User: A cysteine sits among leucines on a helical face of RpfG, the cyclic di-GMP phosphodiesterase response regulator from Clostridia. I have a 63-residue minibinder for that face.

Target: MKGEEIPISAQVVSIVDVYDALTSERCYKKAFDHDTAIQMILDGQCGQFNPLLLKCLKELSLQLSKMSGKEMDDNKYSHEIQRLSNEILRDKSLPNQIYSQSLVKVMQEKIDFFKSNSGMNSIDYNAVSGQLTILNGKQQILCQRDDPKFNLFKEFGVIEEDVQYIRDLLHQTSVQNKEISVQIKATVENDSQMYKLKLHTLWSPMKKDVYIGIIGYFDTVKQKK

Starting binder: SRFEERLEYLKEEFKERGLEDEFDELYDLMMSIIEEDDDFEIDDEDLESMADLMRFLYYVFFN

Structure prediction before any mutation:
């Protein structure tokens, strides 16, 4: 399997989503019927899919059409298709593999835009992999390492009491209360100052109450003369 | 396996409609397409996803 390096599971989800979009009525757009929507996907009008997956889509659709003997009613099946799409997404239990790689790439580009244009130091922690990345306002790496316990800031001269305080605050976060804000003394690029640190815990959209990471930023506390 | 579990669930839906033999035909068709493709190395997760594709198409045609 060699399509565009996108997993078949993500491509199946994408086919279901594209089909739903094509067959659903929209406020200024008429829905396509079933046969037209399937043909548009097979013709590549809705993106590139793995040729094996497209062959299965085509041949299974043809056989099921013969077996059903049933006239298609796109309006009747639209909400059932949405329900099935959501069920497939939830059943995979693989947060980054559920979305098509093209959608993930667009989201990453938006994030990179804001990181690059904020001028603030950013924190990105993946709790699934344990990977920590901290960038300065110029997108240069300040820290990149495995950190399974999110032991933030030991490289930045933050005292152990403040590290533990931050961890305690993060333990108190939930899907309903995701943010913390603290001020800490840290040494960043040989500059020892007070920093305002804002962290936001991330939780799985697919599994209830599953912690998956942290994003955040920090910047110097404004000083007056 | 999760692949086998998904197929058993779908087979029961076909059986309720009196279409158990037709399910076997679809399964054989899907597996023949997968096995004849020399360019693929398909793992268990890919098989699960192919079962999900068949379930999606069943829902499209049979409700």
């Amino acid at each position: 399997m060699k399509g565009e390096e996108i997993p078949i599971s993500a491509q199946v989800v994408s086919i279901v989503d594209v089909y739903d979009a094509l067959t659903s009525e929209r406020c200024y757009k008429k829905a396509f019927d079933h046969d037209t929507a399937i043909q548009m996907i097979l013709d590549g009008q809705c993106g590139q899919f793995n040729p094996l997956l497209l062959k299965c889509l085509k041949e299974l659709s043809l056989q099921l059409s013969k077996m059903s003997g049933k006239e298609m009613d796109d309006n009747k099946y639209s909400h059932e298709i949405q329900r099935l799409s959501n069920e497939i997404l939830r059943d995979k239990s693989l947060p980054n593999q559920i979305y098509s790689q093209s959608l993930v790439k667009v989201m990453q580009e938006k994030i990179d835009f804001f990181k690059s244009n904020s001028g603030m130091n950013s924190i990105d922690y993946n709790a699934v992999s344990g990977q920590l990345t901290i960038l300065n306002g110029k997108q240069q790496i300040l820290c990149q390492r495995d950190d399974p316990k999110f032991n933030l800031f030991k490289e930045f001269g933050v005292i152990e009491e403040d590290v533990q305080y931050i961890r305690d605050l993060l333990h108190q976060t939930s899907v309903q209360n995701k943010e913390i804000s603290v001020q800490i003394k840290a040494t960043v690029e040989n500059d020892s100052q007070m920093y305002k640190l804002k962290l936001h815990t991330l939780w799985s959209p697919m599994k209830k109450d599953v912690y998956i990471g942290i994003i955040g930023y920090f910047d110097t506390v404004k000083q007056k003369k | 396996s999760r692949f086998e579990e998904r197929l058993e669930y779908l087979k029961e839906e076909f059986k309720e409609r009196g279409l158990e033999d037709e399910f076997d035909e679809l399964y054989d068709l899907m597996m023949s397409i997968i096995e004849e493709d020399d360019d693929f190395e398909i793992d268990d997760e890919d098989l699960e996803s192919m079962a999900d594709l068949m379930r999606f198409l069943y829902y499209v045609f049979f409700n």

How do they fit together?

Model: The binder's second and third helices cover the target's Cys56, Leu57, Leu60 and Leu64, with polar residues around the rim. Every structure and binding effect here is a model prediction, not an experimental finding.

User: Does F62Y strengthen binding to the target?

Model: No, predicted binding stays about the same. On the binder's third helix, either ring rests against the target's Leu64, Met67 and Ser68, and the added hydroxyl finds no partner. Phe62 stays.

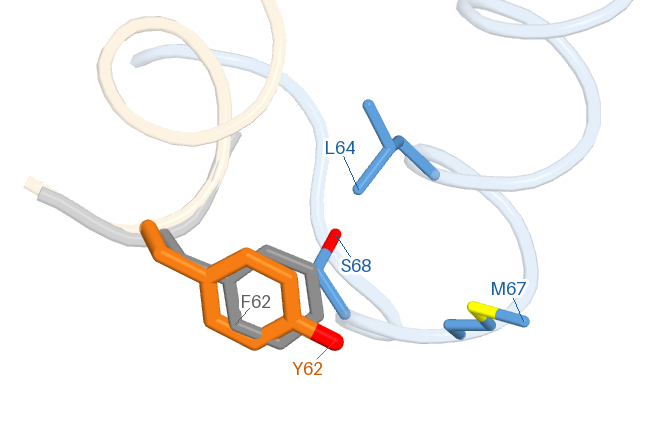
F62Y beside the target's Leu64, Met67 and Ser68, with the old side chain gray, the new one orange and target residues blue. Each close-up shows one of several predicted models, with close polar atoms joined by dashes; a bond that most other predictions lack is treated as absent in the text.

User: If F61Y were made next door, would binding suffer?

Model: No, predicted binding actually improves, making this the best design so far. The tyrosine keeps the target's His34, Ser61, Leu64 and Ser65 as neighbors and loses Met72, while the binder's Arg6 reaches target Asp91. A hydroxyl may suit this partly polar pocket.

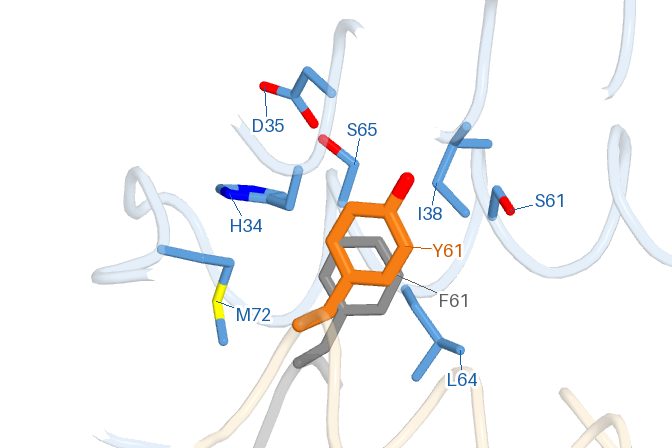
F61Y among target residues including His34, Ser61, Leu64 and Ser65.

User: Would the binder bind better or worse after E48D?

Model: Neither, it is predicted to be similar. The binder's Glu48 forms a salt bridge with target Lys92, which the shorter aspartate hardly reaches. That bridge seems dispensable, though Glu48 is retained.

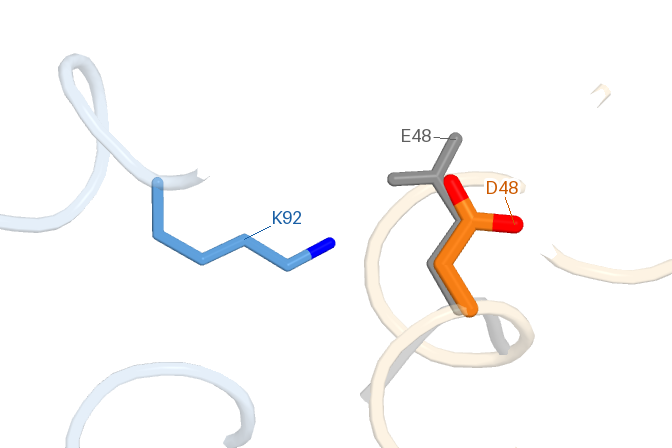
E48D near the target's Lys92.

User: Weaker or stronger: the binder with Y61L+N63A?

Model: Weaker in the prediction, so both are dropped. Leucine still meets the target's His34 and Leu64 but misses Ser61 and Ser65. At the binder's tip, alanine gives up the backbone hydrogen bond and close contact that Asn63 has with target Tyr77. Either loss could be responsible.

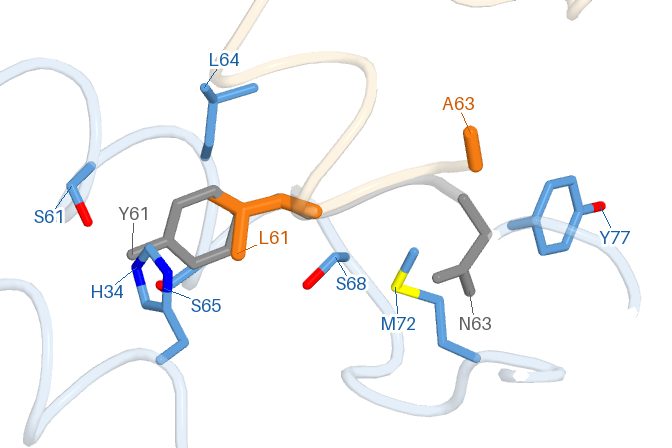
Y61L+N63A with target residues including His34, Ser61, Leu64, Ser65 and Tyr77.

User: Does L29K+S49G strengthen binding?

Model: Yes, predicted binding strengthens, and this becomes the best design so far. On the binder's second helix, Lys29 keeps leucine's contacts with target Glu59 and Leu60 and adds Gln63. Its carbon chain can cover leucine while its charge may favor the polar rim. On the third helix, Gly49 largely leaves target Ile8 and Ser9, and the binder's Met50 now meets Ile8. This design alone cannot divide the credit.

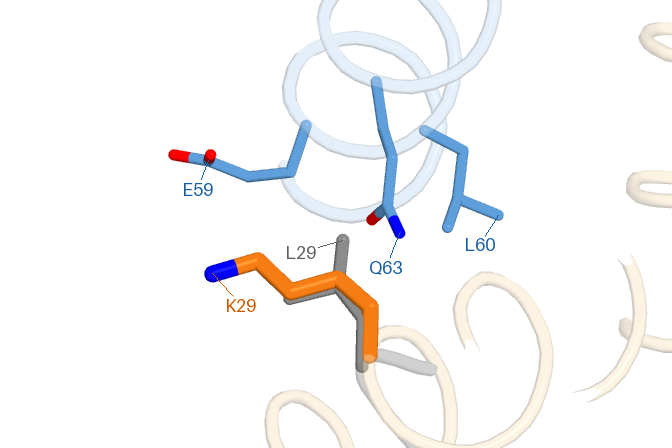
L29K beside the target's Glu59, Leu60 and Gln63.

User: If L26Q were made, would binding suffer?

Model: No, it is expected to hold steady. On the second helix, glutamine keeps the contacts with target Leu60, Gln63 and Leu64 and adds a hydrogen bond to Gln63. The binder's Tyr61 loses a hydrogen bond to target His34, perhaps offsetting that. Leu26 stays.

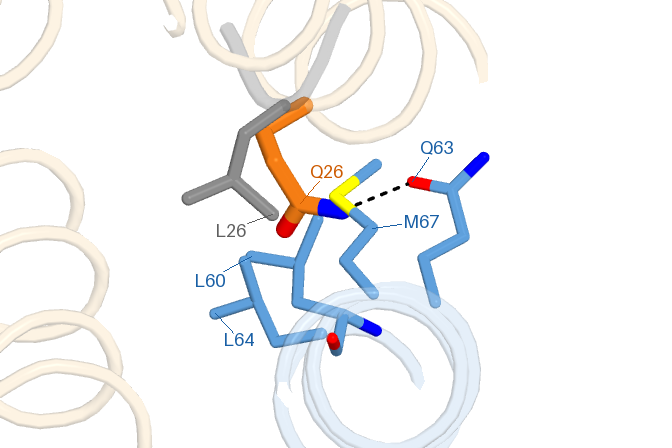
L26Q with the target's Leu60, Gln63, Leu64 and Met67.

User: Would it bind better or worse after D37F+V60Y?

Model: Worse, according to the prediction, and neither is kept. In the binder's loop, Phe37 adds target Pro51 and Lys55 to the existing Leu52 contact, but the binder's Phe40 loses Leu52. On the third helix, Tyr60 keeps target Tyr19 and loses His34. The larger rings may unsettle the fit, though neither can be blamed alone.

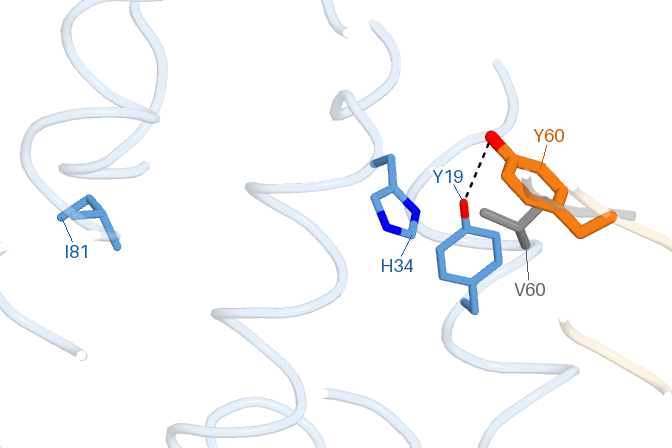
V60Y near the target's Tyr19, His34 and Ile81.

User: Weaker or stronger with L26A+L53V?

Model: Weaker, as modelled, so both leucines remain. Ala26 only grazes target Leu60 and Leu64. The binder's Val53, on the third helix, still meets target Val12, Cys56 and Leu57 but falls short of the target's own Leu53. Shrinking both side chains probably leaves the hydrophobic face less well filled.

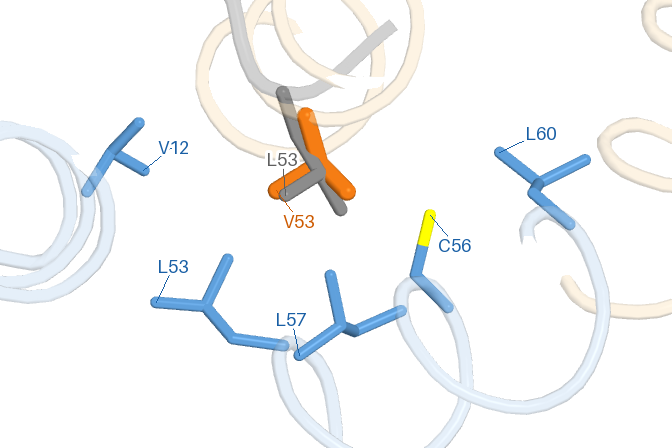
L53V among the target's Val12, Leu53, Cys56, Leu57 and Leu60.

User: Does D39N+Y61F strengthen binding?

Model: No, computed binding stays about the same, and the pair is set aside. Loop position 39 has no lasting target contact either way. Phe61 keeps the tyrosine's neighbors but loses hydrogen bonds to target His34 and the Ser61 backbone, with no evident cost in this combination.

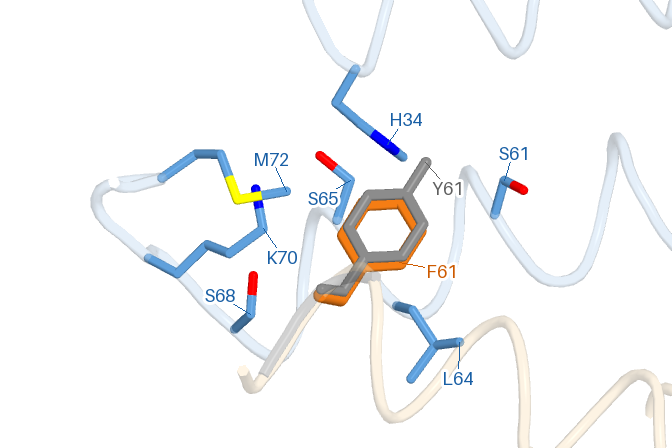
Y61F with target residues including His34, Ser61, Leu64 and Ser65.

User: If L57K were made, would binding suffer?

Model: Yes, predicted binding suffers greatly, and the change is rejected. The binder's Leu57, midway along the third helix, nestles against the target's Leu57, Leu60 and Leu64. With lysine, the binder cannot be placed reliably, probably because burying a charge among leucines is costly.

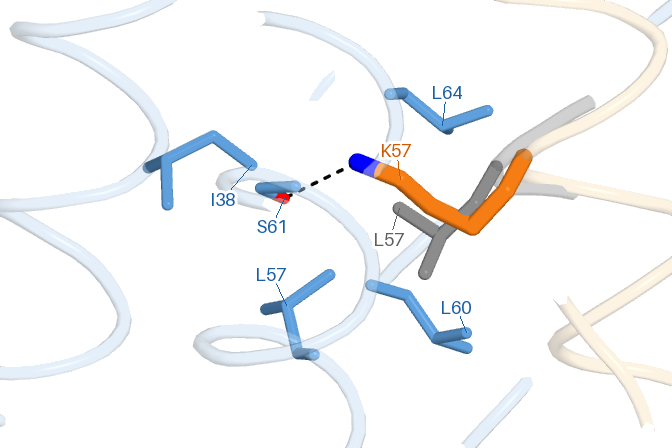
L57K with target residues including Leu57, Leu60 and Leu64.

User: Would it bind better or worse after E41D+D52Y?

Model: Better in the prediction, and this is now the best design so far. Loop position 41 goes from brushing target Lys2 to no lasting contact. On the third helix, Asp52 touches target Ile88, whereas Tyr52 covers Leu84 and Ile88 and hydrogen bonds to Asp91. Elsewhere, binder Arg17 bonds to target Tyr77, and binder Glu45 pairs with target Lys92. A polar-tipped ring plausibly suits that hydrophobic patch beside an acid, but the changes are not separated.

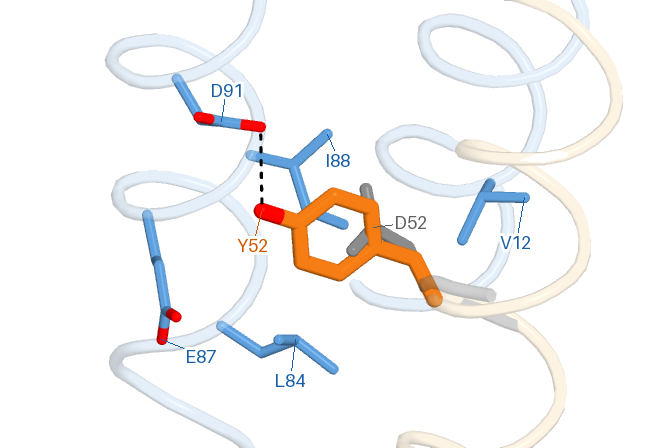
D52Y with target residues including Leu84, Ile88 and Asp91.

User: Weaker or stronger with E22N+Y61F?

Model: Neither, the prediction is about level, so the pair is not adopted. On the second helix, Asn22 touches target Met67 just as glutamate does. Phe61 keeps target Ser61, Leu64 and Ser65, along with a backbone hydrogen bond to Ser68 that needs no hydroxyl.

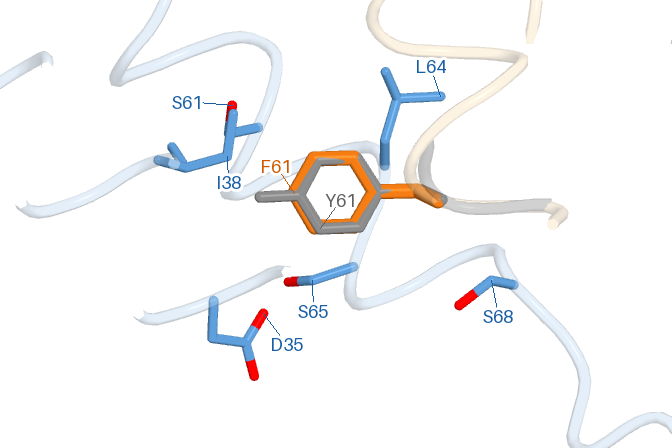
Y61F with target residues including Ser61, Leu64, Ser65 and Ser68.

User: Does K29L+F62Y strengthen binding?

Model: No, predicted binding gets much weaker, and both are discarded. Leu29 keeps the lysine's neighbors but lacks its charge. Tyr62 holds target Ser68 and trades Met67 and Tyr77 for Leu64, while binder Arg17 loses its bond to Tyr77. F62Y makes little difference in the starting binder, so its effect may depend on its surroundings.

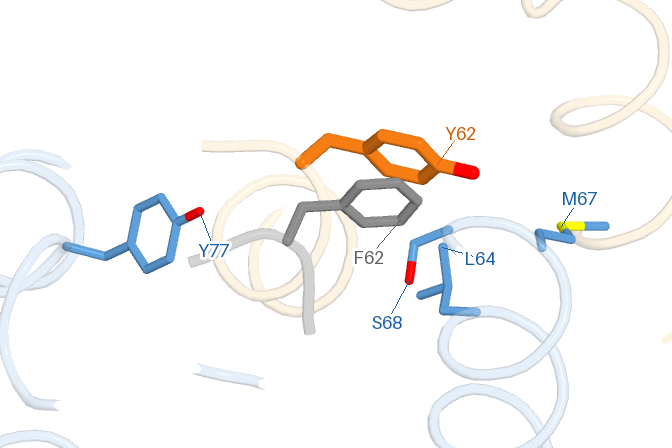
F62Y near the target's Leu64, Met67, Ser68 and Tyr77.

User: If K29L alone were made, would binding suffer?

Model: Yes, it is predicted to suffer, though less than with the pair. Leucine keeps target Glu59 and Leu60 but loses Gln63, and binder Glu45 loses its bridge to target Lys92. This supports Lys29 in its own right, perhaps through attraction to Glu59, although no salt bridge appears there. Lysine stays.

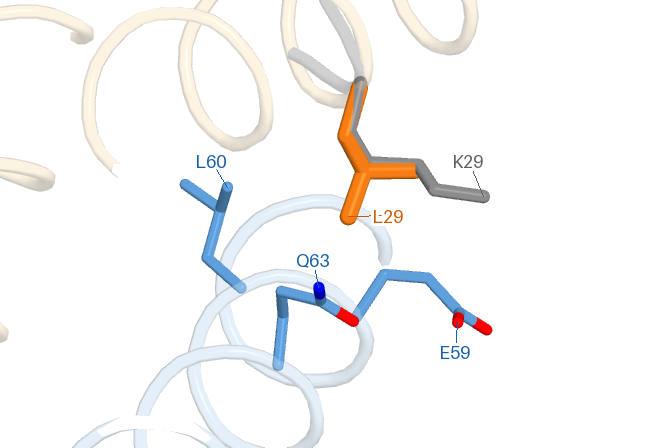
K29L beside the target's Glu59, Leu60 and Gln63.

User: Would it bind better or worse after Y61F alone?

Model: Much worse, the prediction says, so Tyr61 stays. Phenylalanine keeps target Ser61, Leu64 and Ser65, gains His34 and loses the backbone hydrogen bond to Ser68. Both comparisons of this position alone favor tyrosine, yet phenylalanine is tolerated alongside D39N or E22N. The contacts do not fully explain that difference.

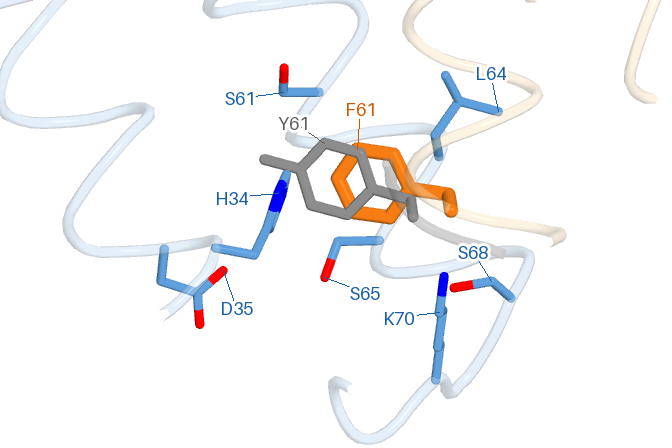
Y61F with target residues including His34, Ser61, Leu64, Ser65 and Ser68.

User: Weaker or stronger with L57I?

Model: Much weaker, as computed, and it is dropped. Isoleucine keeps the target's Leu57 and Leu60 and even adds Ser61 and Leu64, but binder Met50 loses target Leu52 and binder Arg17 loses target Tyr77. Branching closer to the backbone may shift the helix. With the lysine result, this suggests that the position demands the right shape as well as hydrophobicity.

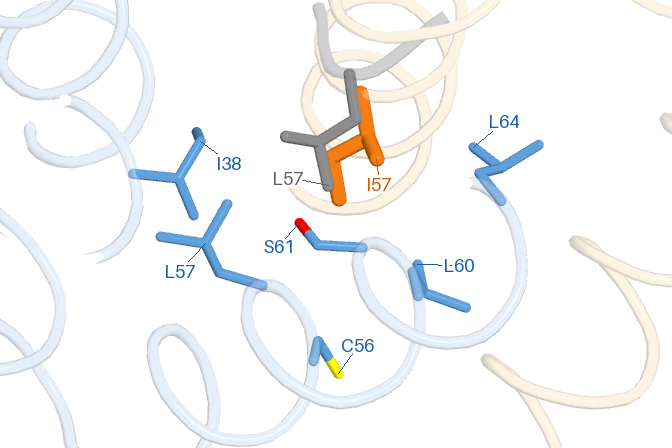
L57I among target residues including Leu57, Leu60, Ser61 and Leu64.

User: Which design comes out best overall?

Model: The one carrying L29K+E41D+S49G+D52Y+F61Y. It is predicted to bind far better than the starting binder, and its modelled interface is confident.

Final binder: SRFEERLEYLKEEFKERGLEDEFDELYDKMMSIIEEDDDFDIDDEDLEGMAYLMRFLYYVYFN

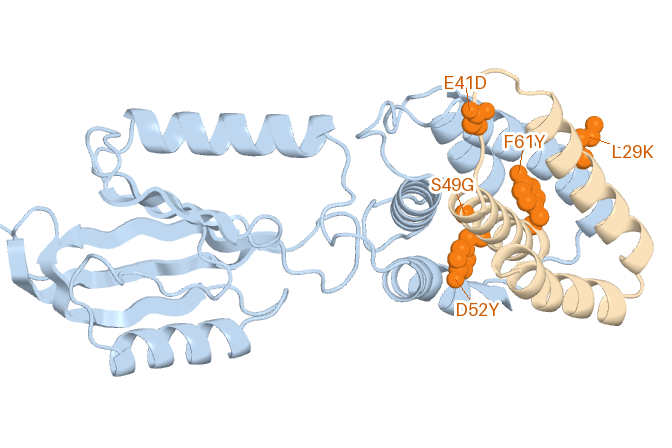
The final complex, with the target pale blue, the binder pale orange and side chains that differ from the start as orange spheres.

User: What does this target want from a binder?

Model: The predictions favor a closely fitted hydrophobic center. The binder's Leu57 belongs against the target's Leu57 and Leu60, with binder Met50 and Leu53 covering the region around target Cys56, and binder Phe56 and Val60 meeting target Tyr19.

Toward the edges, they favor binder side chains that combine a hydrophobic body with a polar tip: Lys29 beside target Glu59 and Gln63, Tyr61 beside target Ser61, Leu64 and Ser65, and probably Tyr52 across target Leu84 and Ile88 toward Asp91. The evidence for Tyr52 and Gly49 comes only from paired changes. Binder position 48 tolerates a shorter acid, and position 26 accepts glutamine.

The predictions argue against lysine or isoleucine at binder position 57 and against leucine at 29. They also disfavor, as pairs, shrinking 26 and 53, putting large rings at 37 and 60, and trimming 61 and 63. Extra contacts alone do not ensure better predicted binding, so each side chain needs to suit the shape and polarity of its patch.